# A minibinder against a Porphyromonas LytTR-type domain

The surface this binder covered was a patch of aromatic and aliphatic side chains, spread over helices, strands and loops and bordered by charged residues. It belongs to our target, an HTH LytTR-type domain-containing protein from Porphyromonas.

Here is the target: MVVYKKSCHKEYMIVDFYDQICCLLGDSHRVYIIYNDFTVRSLPLSIEIAQEITRKFYFERINYYTIINTRYFQRVKSCRMLELKNGMKFKVSRRKWHLFKE

And here is the starting minibinder, 78 residues long: QRSPRDELRELYARLAFALFEILDSKDEDIEEEIERRLEPQFEALDSKGASVAEKIKALKKIVKIFKEVLAEFERRKQ

Every structure and effect described here came from computer prediction, not measurement. A script chose the mutations, and each variant was built on the best design so far and compared with it.

## The second helix and the target's proline

Predicted affinity for the E39Y/L45W variant went down. On the binder's second helix, Tyr39 rested on target Pro44 as Glu39 had, and Trp45 took over from Leu45 against target Ile49. Next door, binder Asp46 lost target Ser46 and Ile49 and hydrogen-bonded to His29 instead, so the larger rings may have disturbed their neighbour.

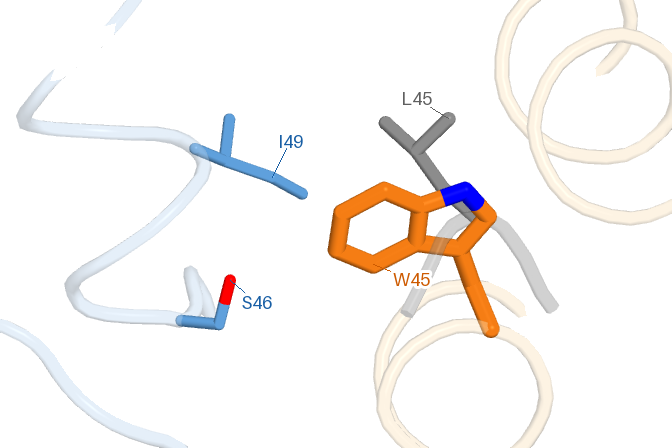
L45W beside target Ser46 and Ile49, with the old side chain gray, the new one orange and the target's residues blue. These views use one predicted model apiece and draw its polar contacts as dashes; some don't hold up in repeat predictions, and the text doesn't count them.

## Along the first helix

Carrying F20L/E74R, the binder was predicted to hold less tightly than the starting design. Binder Phe20 had lain against target Met13, Ile14 and Phe17, and leucine kept only the last two. Position 74, on the third helix, made no lasting contact either way. The lost Met13 contact was the visible difference, though that doesn't establish it as the cause.

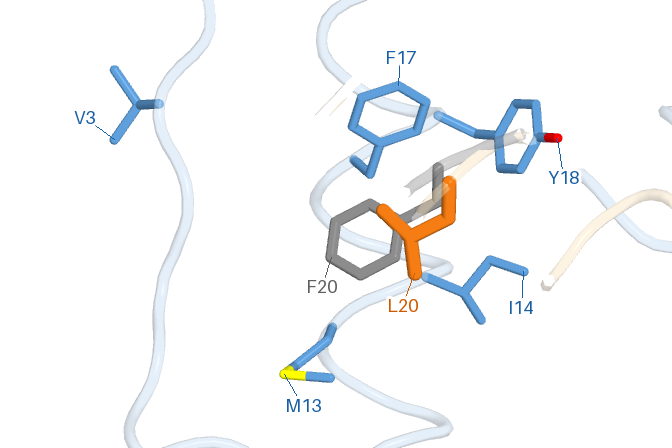
F20L with target Met13, Ile14, Phe17 and Tyr18.

Let's talk about Y12F/F20W. It hurt predicted binding badly, and the binder could no longer be placed reliably on the target. Binder Tyr12, which had leaned on target Glu52, lost its hydroxyl, while position 20 gained a bigger ring. Tryptophan may have crowded the target helix, but the two mutations can't be separated.

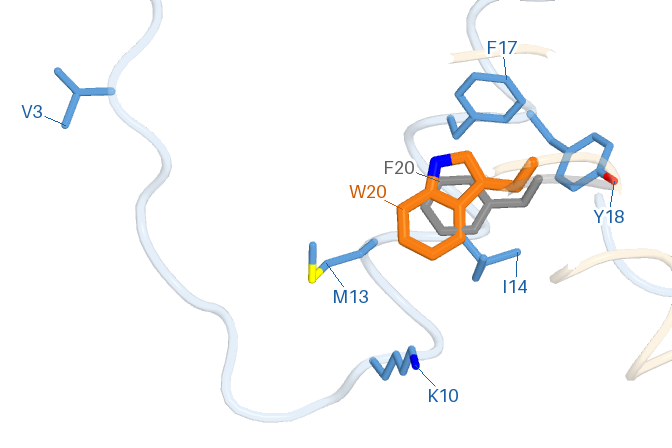
F20W among target Met13, Ile14, Phe17 and Tyr18.

Predicted affinity for F17L/L23N fell sharply, leaving no dependable picture of the complex. Binder Phe17 had touched target Lys10 and Ile14, and binder Leu23 had nestled among target Phe17, Arg41 and Leu43. A short, polar asparagine would plausibly suit that largely greasy site poorly.

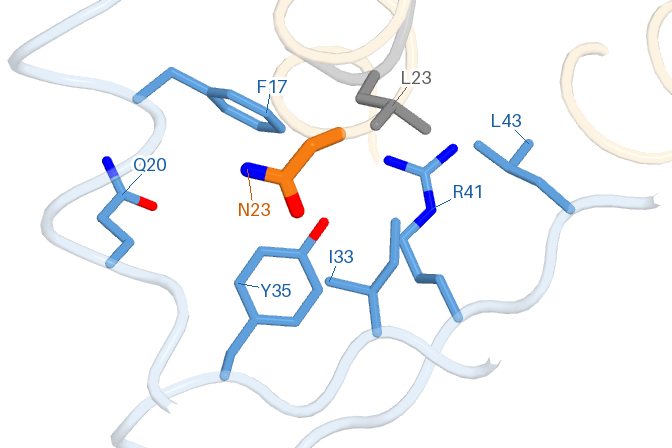
L23N near target Phe17, Arg41 and Leu43.

With L23E alone, the binder was expected to be far weaker than the starting design, and its placement was again uncertain. This time we can pin the loss on position 23. Even with target Arg41 nearby, glutamate didn't substitute for leucine, probably because pulling a charge out of water and against hydrophobic side chains is costly.

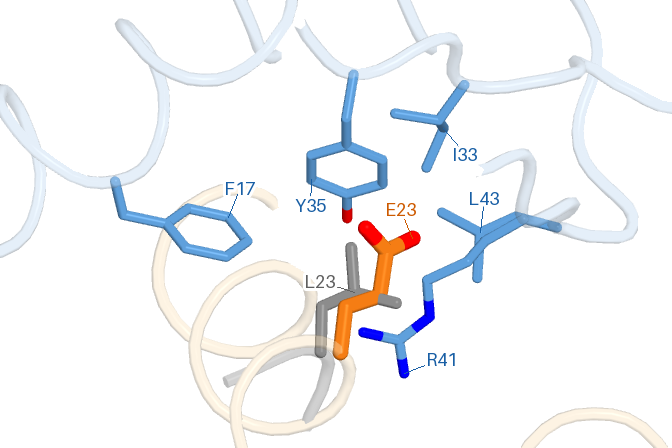
L23E overlaid on the earlier design's pose, with target Phe17, Arg41 and Leu43.

Now take Y12H/L23Q. It did great harm to modelled binding, and no trustworthy arrangement emerged. Glutamine is neutral, so polarity alone may be unwelcome where binder Leu23 sat, although replacing the tyrosine beside target Glu52 could also have mattered.

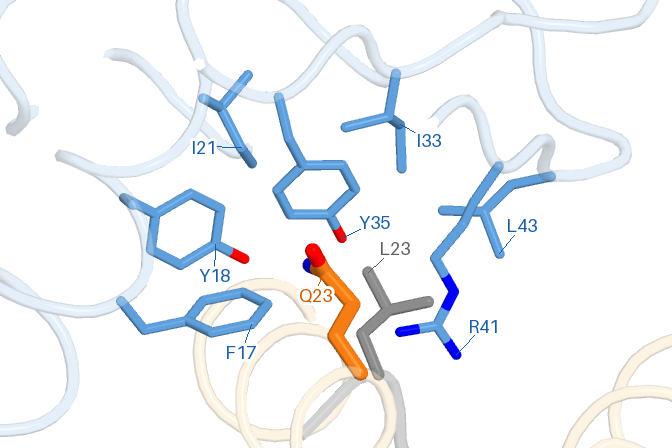
L23Q laid onto the earlier design's pose, near target Phe17, Arg41 and Leu43.

Predicted affinity for E21L/L23Q dropped steeply, with no reliable fit to inspect. Binder Glu21 had no stable partner in the starting design, so suspicion again fell on losing Leu23. Adding a leucine two positions away didn't compensate.

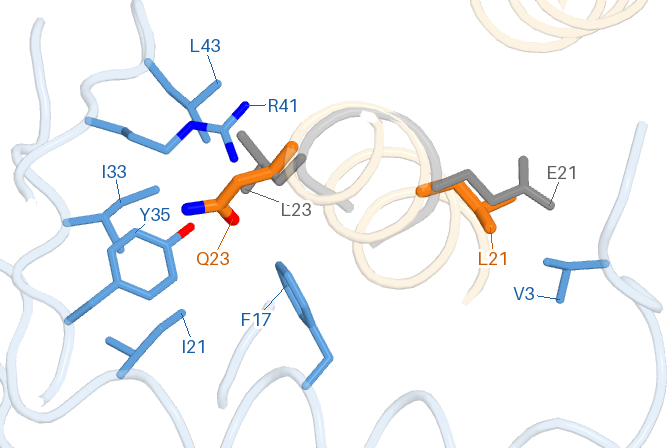
E21L/L23Q superimposed on the earlier design's pose, with target Phe17, Ile21, Arg41 and Leu43.

## The charged edges

Carrying E21S/E35D, the binder was predicted to be weaker than the starting design, still the best so far. Binder Asp35 kept glutamate's salt bridge to target Arg30 and its contact with Pro44, while Ser21 found no steady partner. The contacts don't explain this loss.

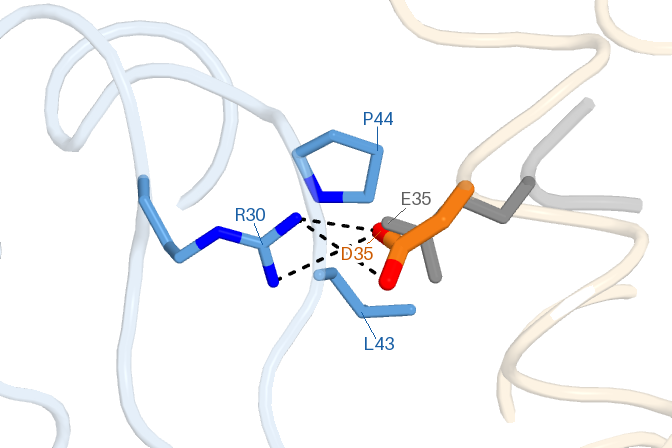
E35D with target Arg30, Leu43 and Pro44.

Let's turn to F17E/E39T. It helped predicted binding greatly and became the best design so far. Binder Glu17 still lay against target Lys10 and Ile14, as phenylalanine had, and added a salt bridge to Lys10. Thr39 kept the contact with target Pro44. The new charge pair is an appealing explanation, but removing a charge beside the proline might also have helped. Both mutations went forward.

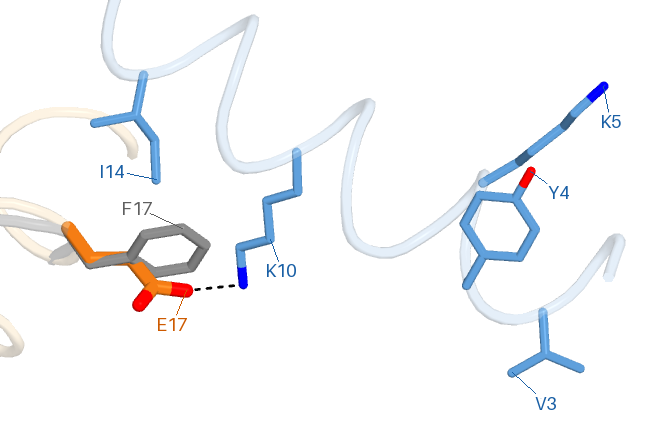
F17E beside target Lys10 and Ile14.

## The central patch and its rim

Predicted affinity for A16W/L23V went far down, and the binder's position became uncertain. Binder Ala16 had sat close enough to target Tyr18 for a backbone hydrogen bond, which probably left little room for tryptophan. Valine kept position 23 hydrophobic, but it is shorter than leucine and less comfortable in a helix. Either could have been responsible.

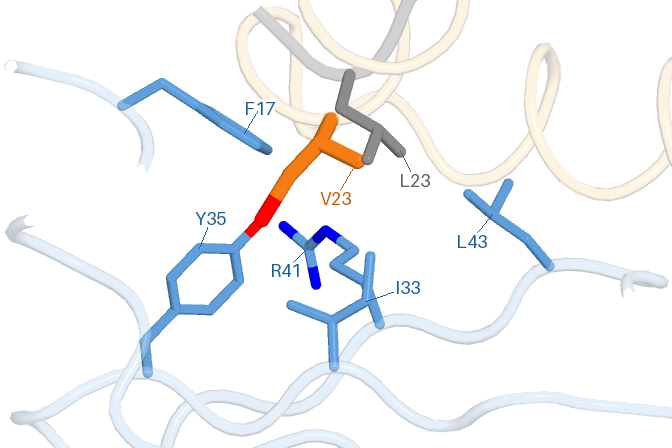
L23V near target Phe17, Ile33 and Leu43.

With L19H/D46R, the binder was expected to be much weaker than the best design so far, and it had no convincing placement. Binder Leu19 had spanned target Leu43 and Ile53, an oily setting for a polar histidine. Binder Asp46 had hydrogen-bonded to target Ser46. Arginine there might have complemented nearby target Glu48, but no benefit showed in this pair.

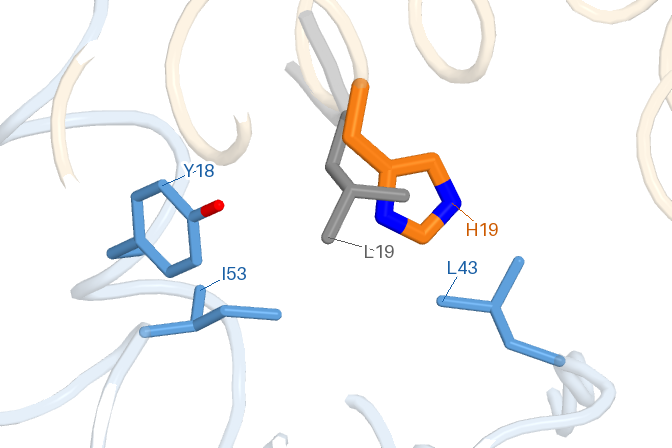
L19H overlaid on the earlier design's pose, with target Tyr18, Leu43 and Ile53.

Consider F20L/D24K. It hurt computed binding. Binder Leu20 again missed target Met13, while Lys24 settled against target Phe17, which aspartate had only grazed. Binder Leu23 shifted from target Leu43 to Ile33, and binder Glu21 lost a salt bridge it had by then formed with target Lys10. Any of these shifts could have contributed.

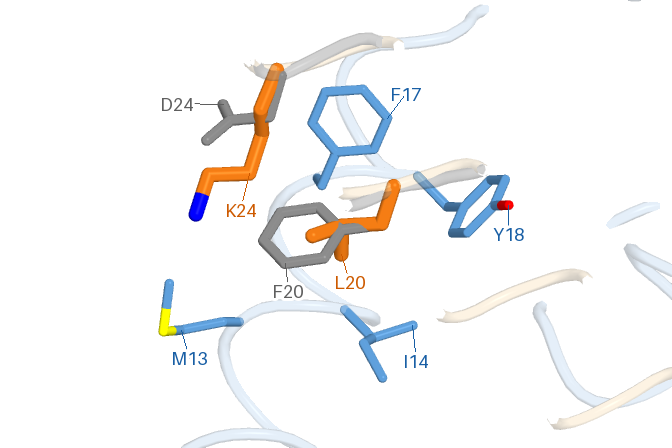
F20L/D24K with target Met13, Ile14, Phe17 and Tyr18.

Predicted affinity for Y12L/E21K plunged, and the new contacts couldn't be read with confidence. Lysine at binder position 21 replaced the partner of target Lys10 with a like charge, and leucine removed the ring beside target Glu52. Both are plausible causes.

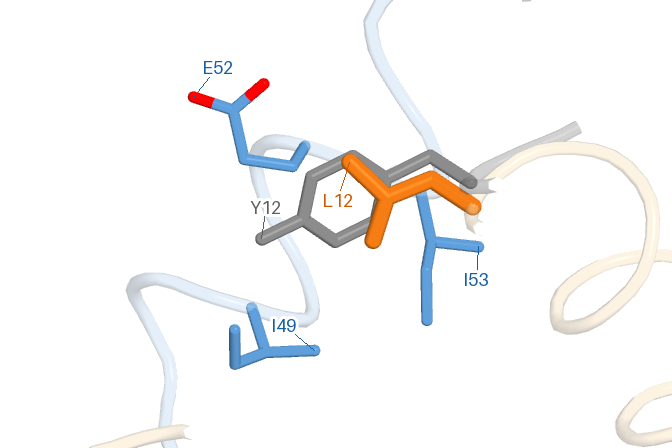
Y12L near target Ile49, Glu52 and Ile53.

## Facing the target's loops

Carrying D24M/E43R, the binder was predicted to be stronger, and this became the best design so far. Binder Met24 put a flexible, nonpolar chain against target Phe17, where aspartate had hardly reached. Binder Glu43 had made no steady contact, but arginine lay against target His29 and hydrogen-bonded to it, as well as to the backbones of His29 and Pro44. Both mutations added contacts and both were kept, so neither gets sole credit.

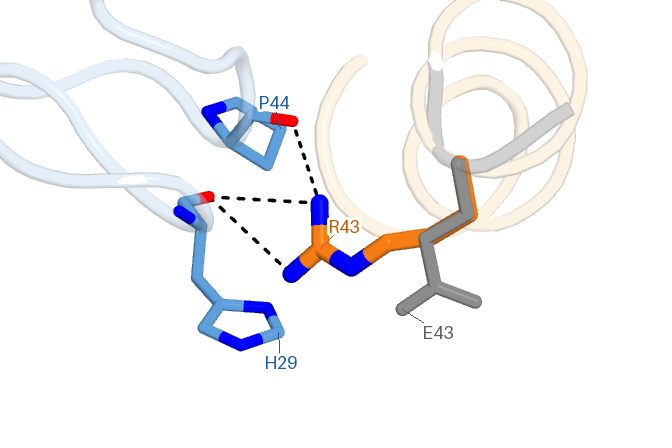
E43R with target His29 and Pro44.

Let's look at D46E. It left predicted binding about the same and wasn't kept. The longer acid retained target Ser46 and Ile49, added hydrogen bonds to His29 and the Ser46 backbone, and no longer sat close to the like charge of Glu48. However, binder Leu23 lost target Leu43 and binder Thr39 lost target Pro44, so gains and losses may have cancelled.

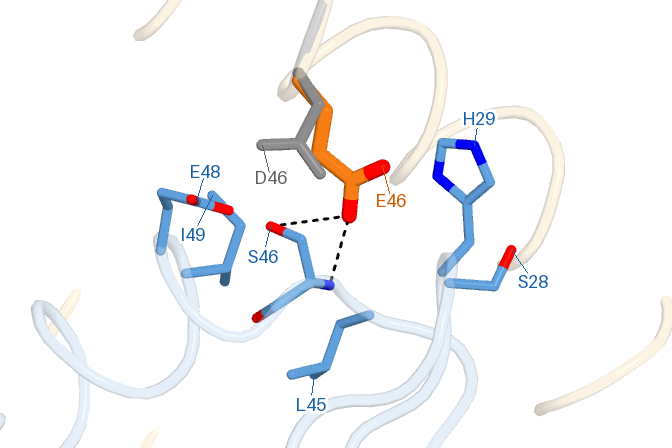
D46E among target His29, Ser46, Glu48 and Ile49.

Predicted affinity for T39G/F42S fell a long way. Binder Phe42 had covered target Pro44, Leu45 and Ile49, which serine merely brushed, and Gly39 let go of Pro44. Contacts gained elsewhere, including binder Leu38 against that proline, didn't make up for it. Lost hydrophobic packing seems a likely cause, and glycine may also have loosened the helix.

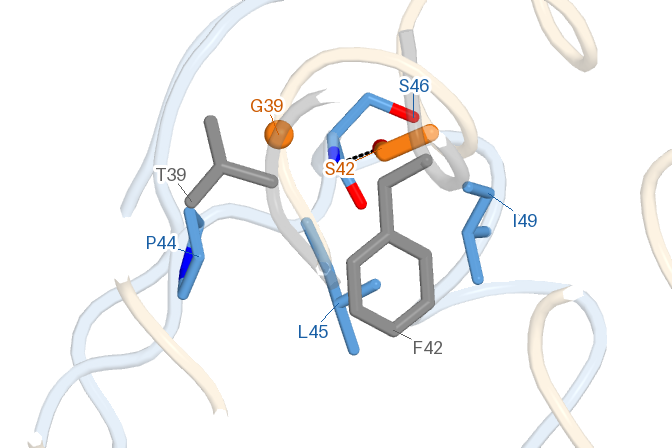
T39G/F42S facing target Pro44, Leu45, Ser46 and Ile49.

## Around target Tyr18

With F20A, the binder was expected to hold more tightly, and it became the best design so far. Binder Ala20 gave up target Met13, kept Ile14 and Phe17, and gained Tyr18, while binder Ala16 picked up target Ile53. Perhaps the small side chain let the helix settle closer. Recall that leucine also lost Met13, without gaining Tyr18, so Met13 alone can't explain those earlier results. The leucine variants also differed at other positions.

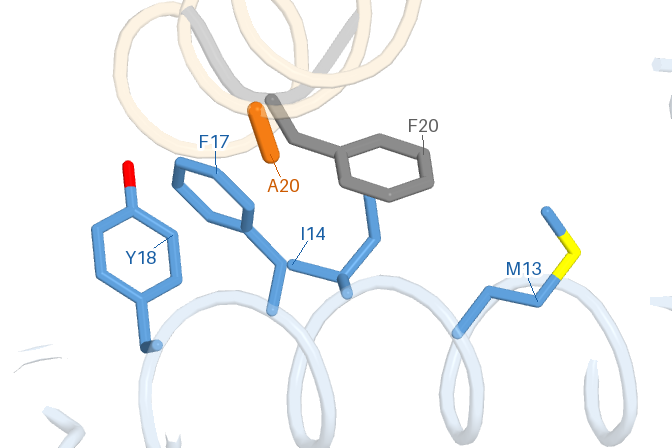
F20A with target Met13, Ile14, Phe17 and Tyr18.

Let's talk about R9I/A16Q. It hurt predicted binding severely. Ile9 removed the binder's positive charge near target Arg55 and made no lasting contact. Gln16 kept alanine's contacts and added target Phe57 and a hydrogen bond to the Ile53 backbone. Those apparent gains don't account for the result, though fitting a larger, polar residue into a tight spot may have been costly.

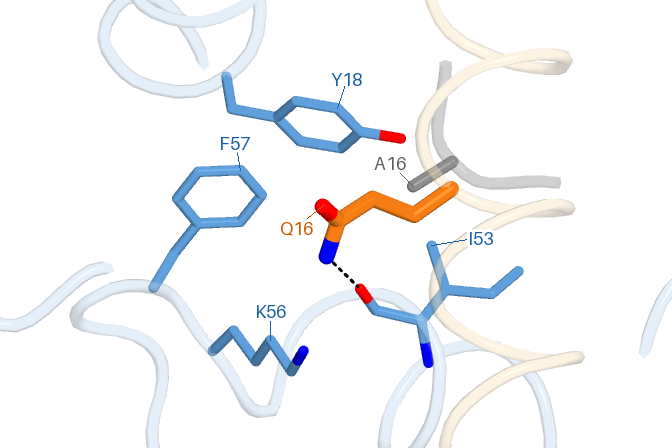
A16Q near target Tyr18, Ile53 and Phe57.

## The whole interface

The best design overall carried F17E/F20A/D24M/E39T/E43R. Its interface was modelled with confidence, and its predicted binding was far better than at the start.

Here is its sequence: QRSPRDELRELYARLAEALAEILMSKDEDIEEEIERRLTPQFRALDSKGASVAEKIKALKKIVKIFKEVLAEFERRKQ

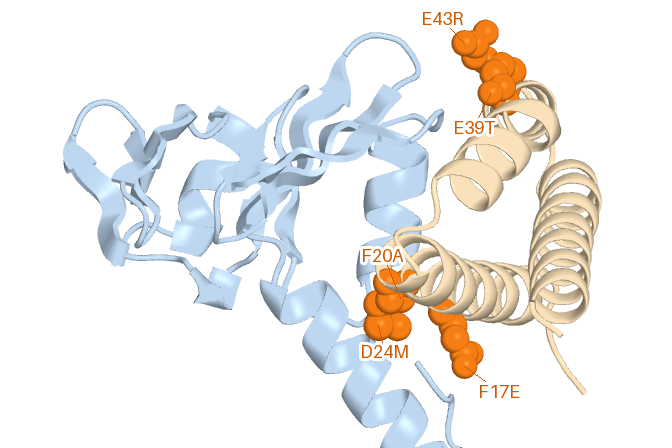
The final complex, with the target pale blue, the binder pale orange and the side chains that differ from the start as orange spheres.

So what did this target want? The predictions favored a hydrophobic centre, with binder Leu23 against target Phe17 and Leu43, binder Leu19 against target Leu43 and Ile53, and binder Phe42 over target Pro44, Leu45 and Ile49. Of these, only Leu23 was tested alone. They favored alanine at binder positions 16 and 20, facing target Tyr18, and keeping binder Tyr12, though it only ever changed alongside another residue.

Around the edge, they favored acidic binder residues at 17 and 21 near target Lys10, with binder Glu31 and Glu35 still paired to target Arg41 and Arg30. Binder Thr39 on target Pro44 arrived with Glu17, and binder Met24 and Arg43, on target Phe17 and His29, also arrived together, so those choices were supported as pairs. Either acid served at position 46.

The predictions argued against a polar residue at binder position 23 and, less directly, against bulk at 16 or 20, histidine at 19, a positive charge at 21, and shrinking 39 and 42 together. Extra contacts alone were no promise of better predicted binding.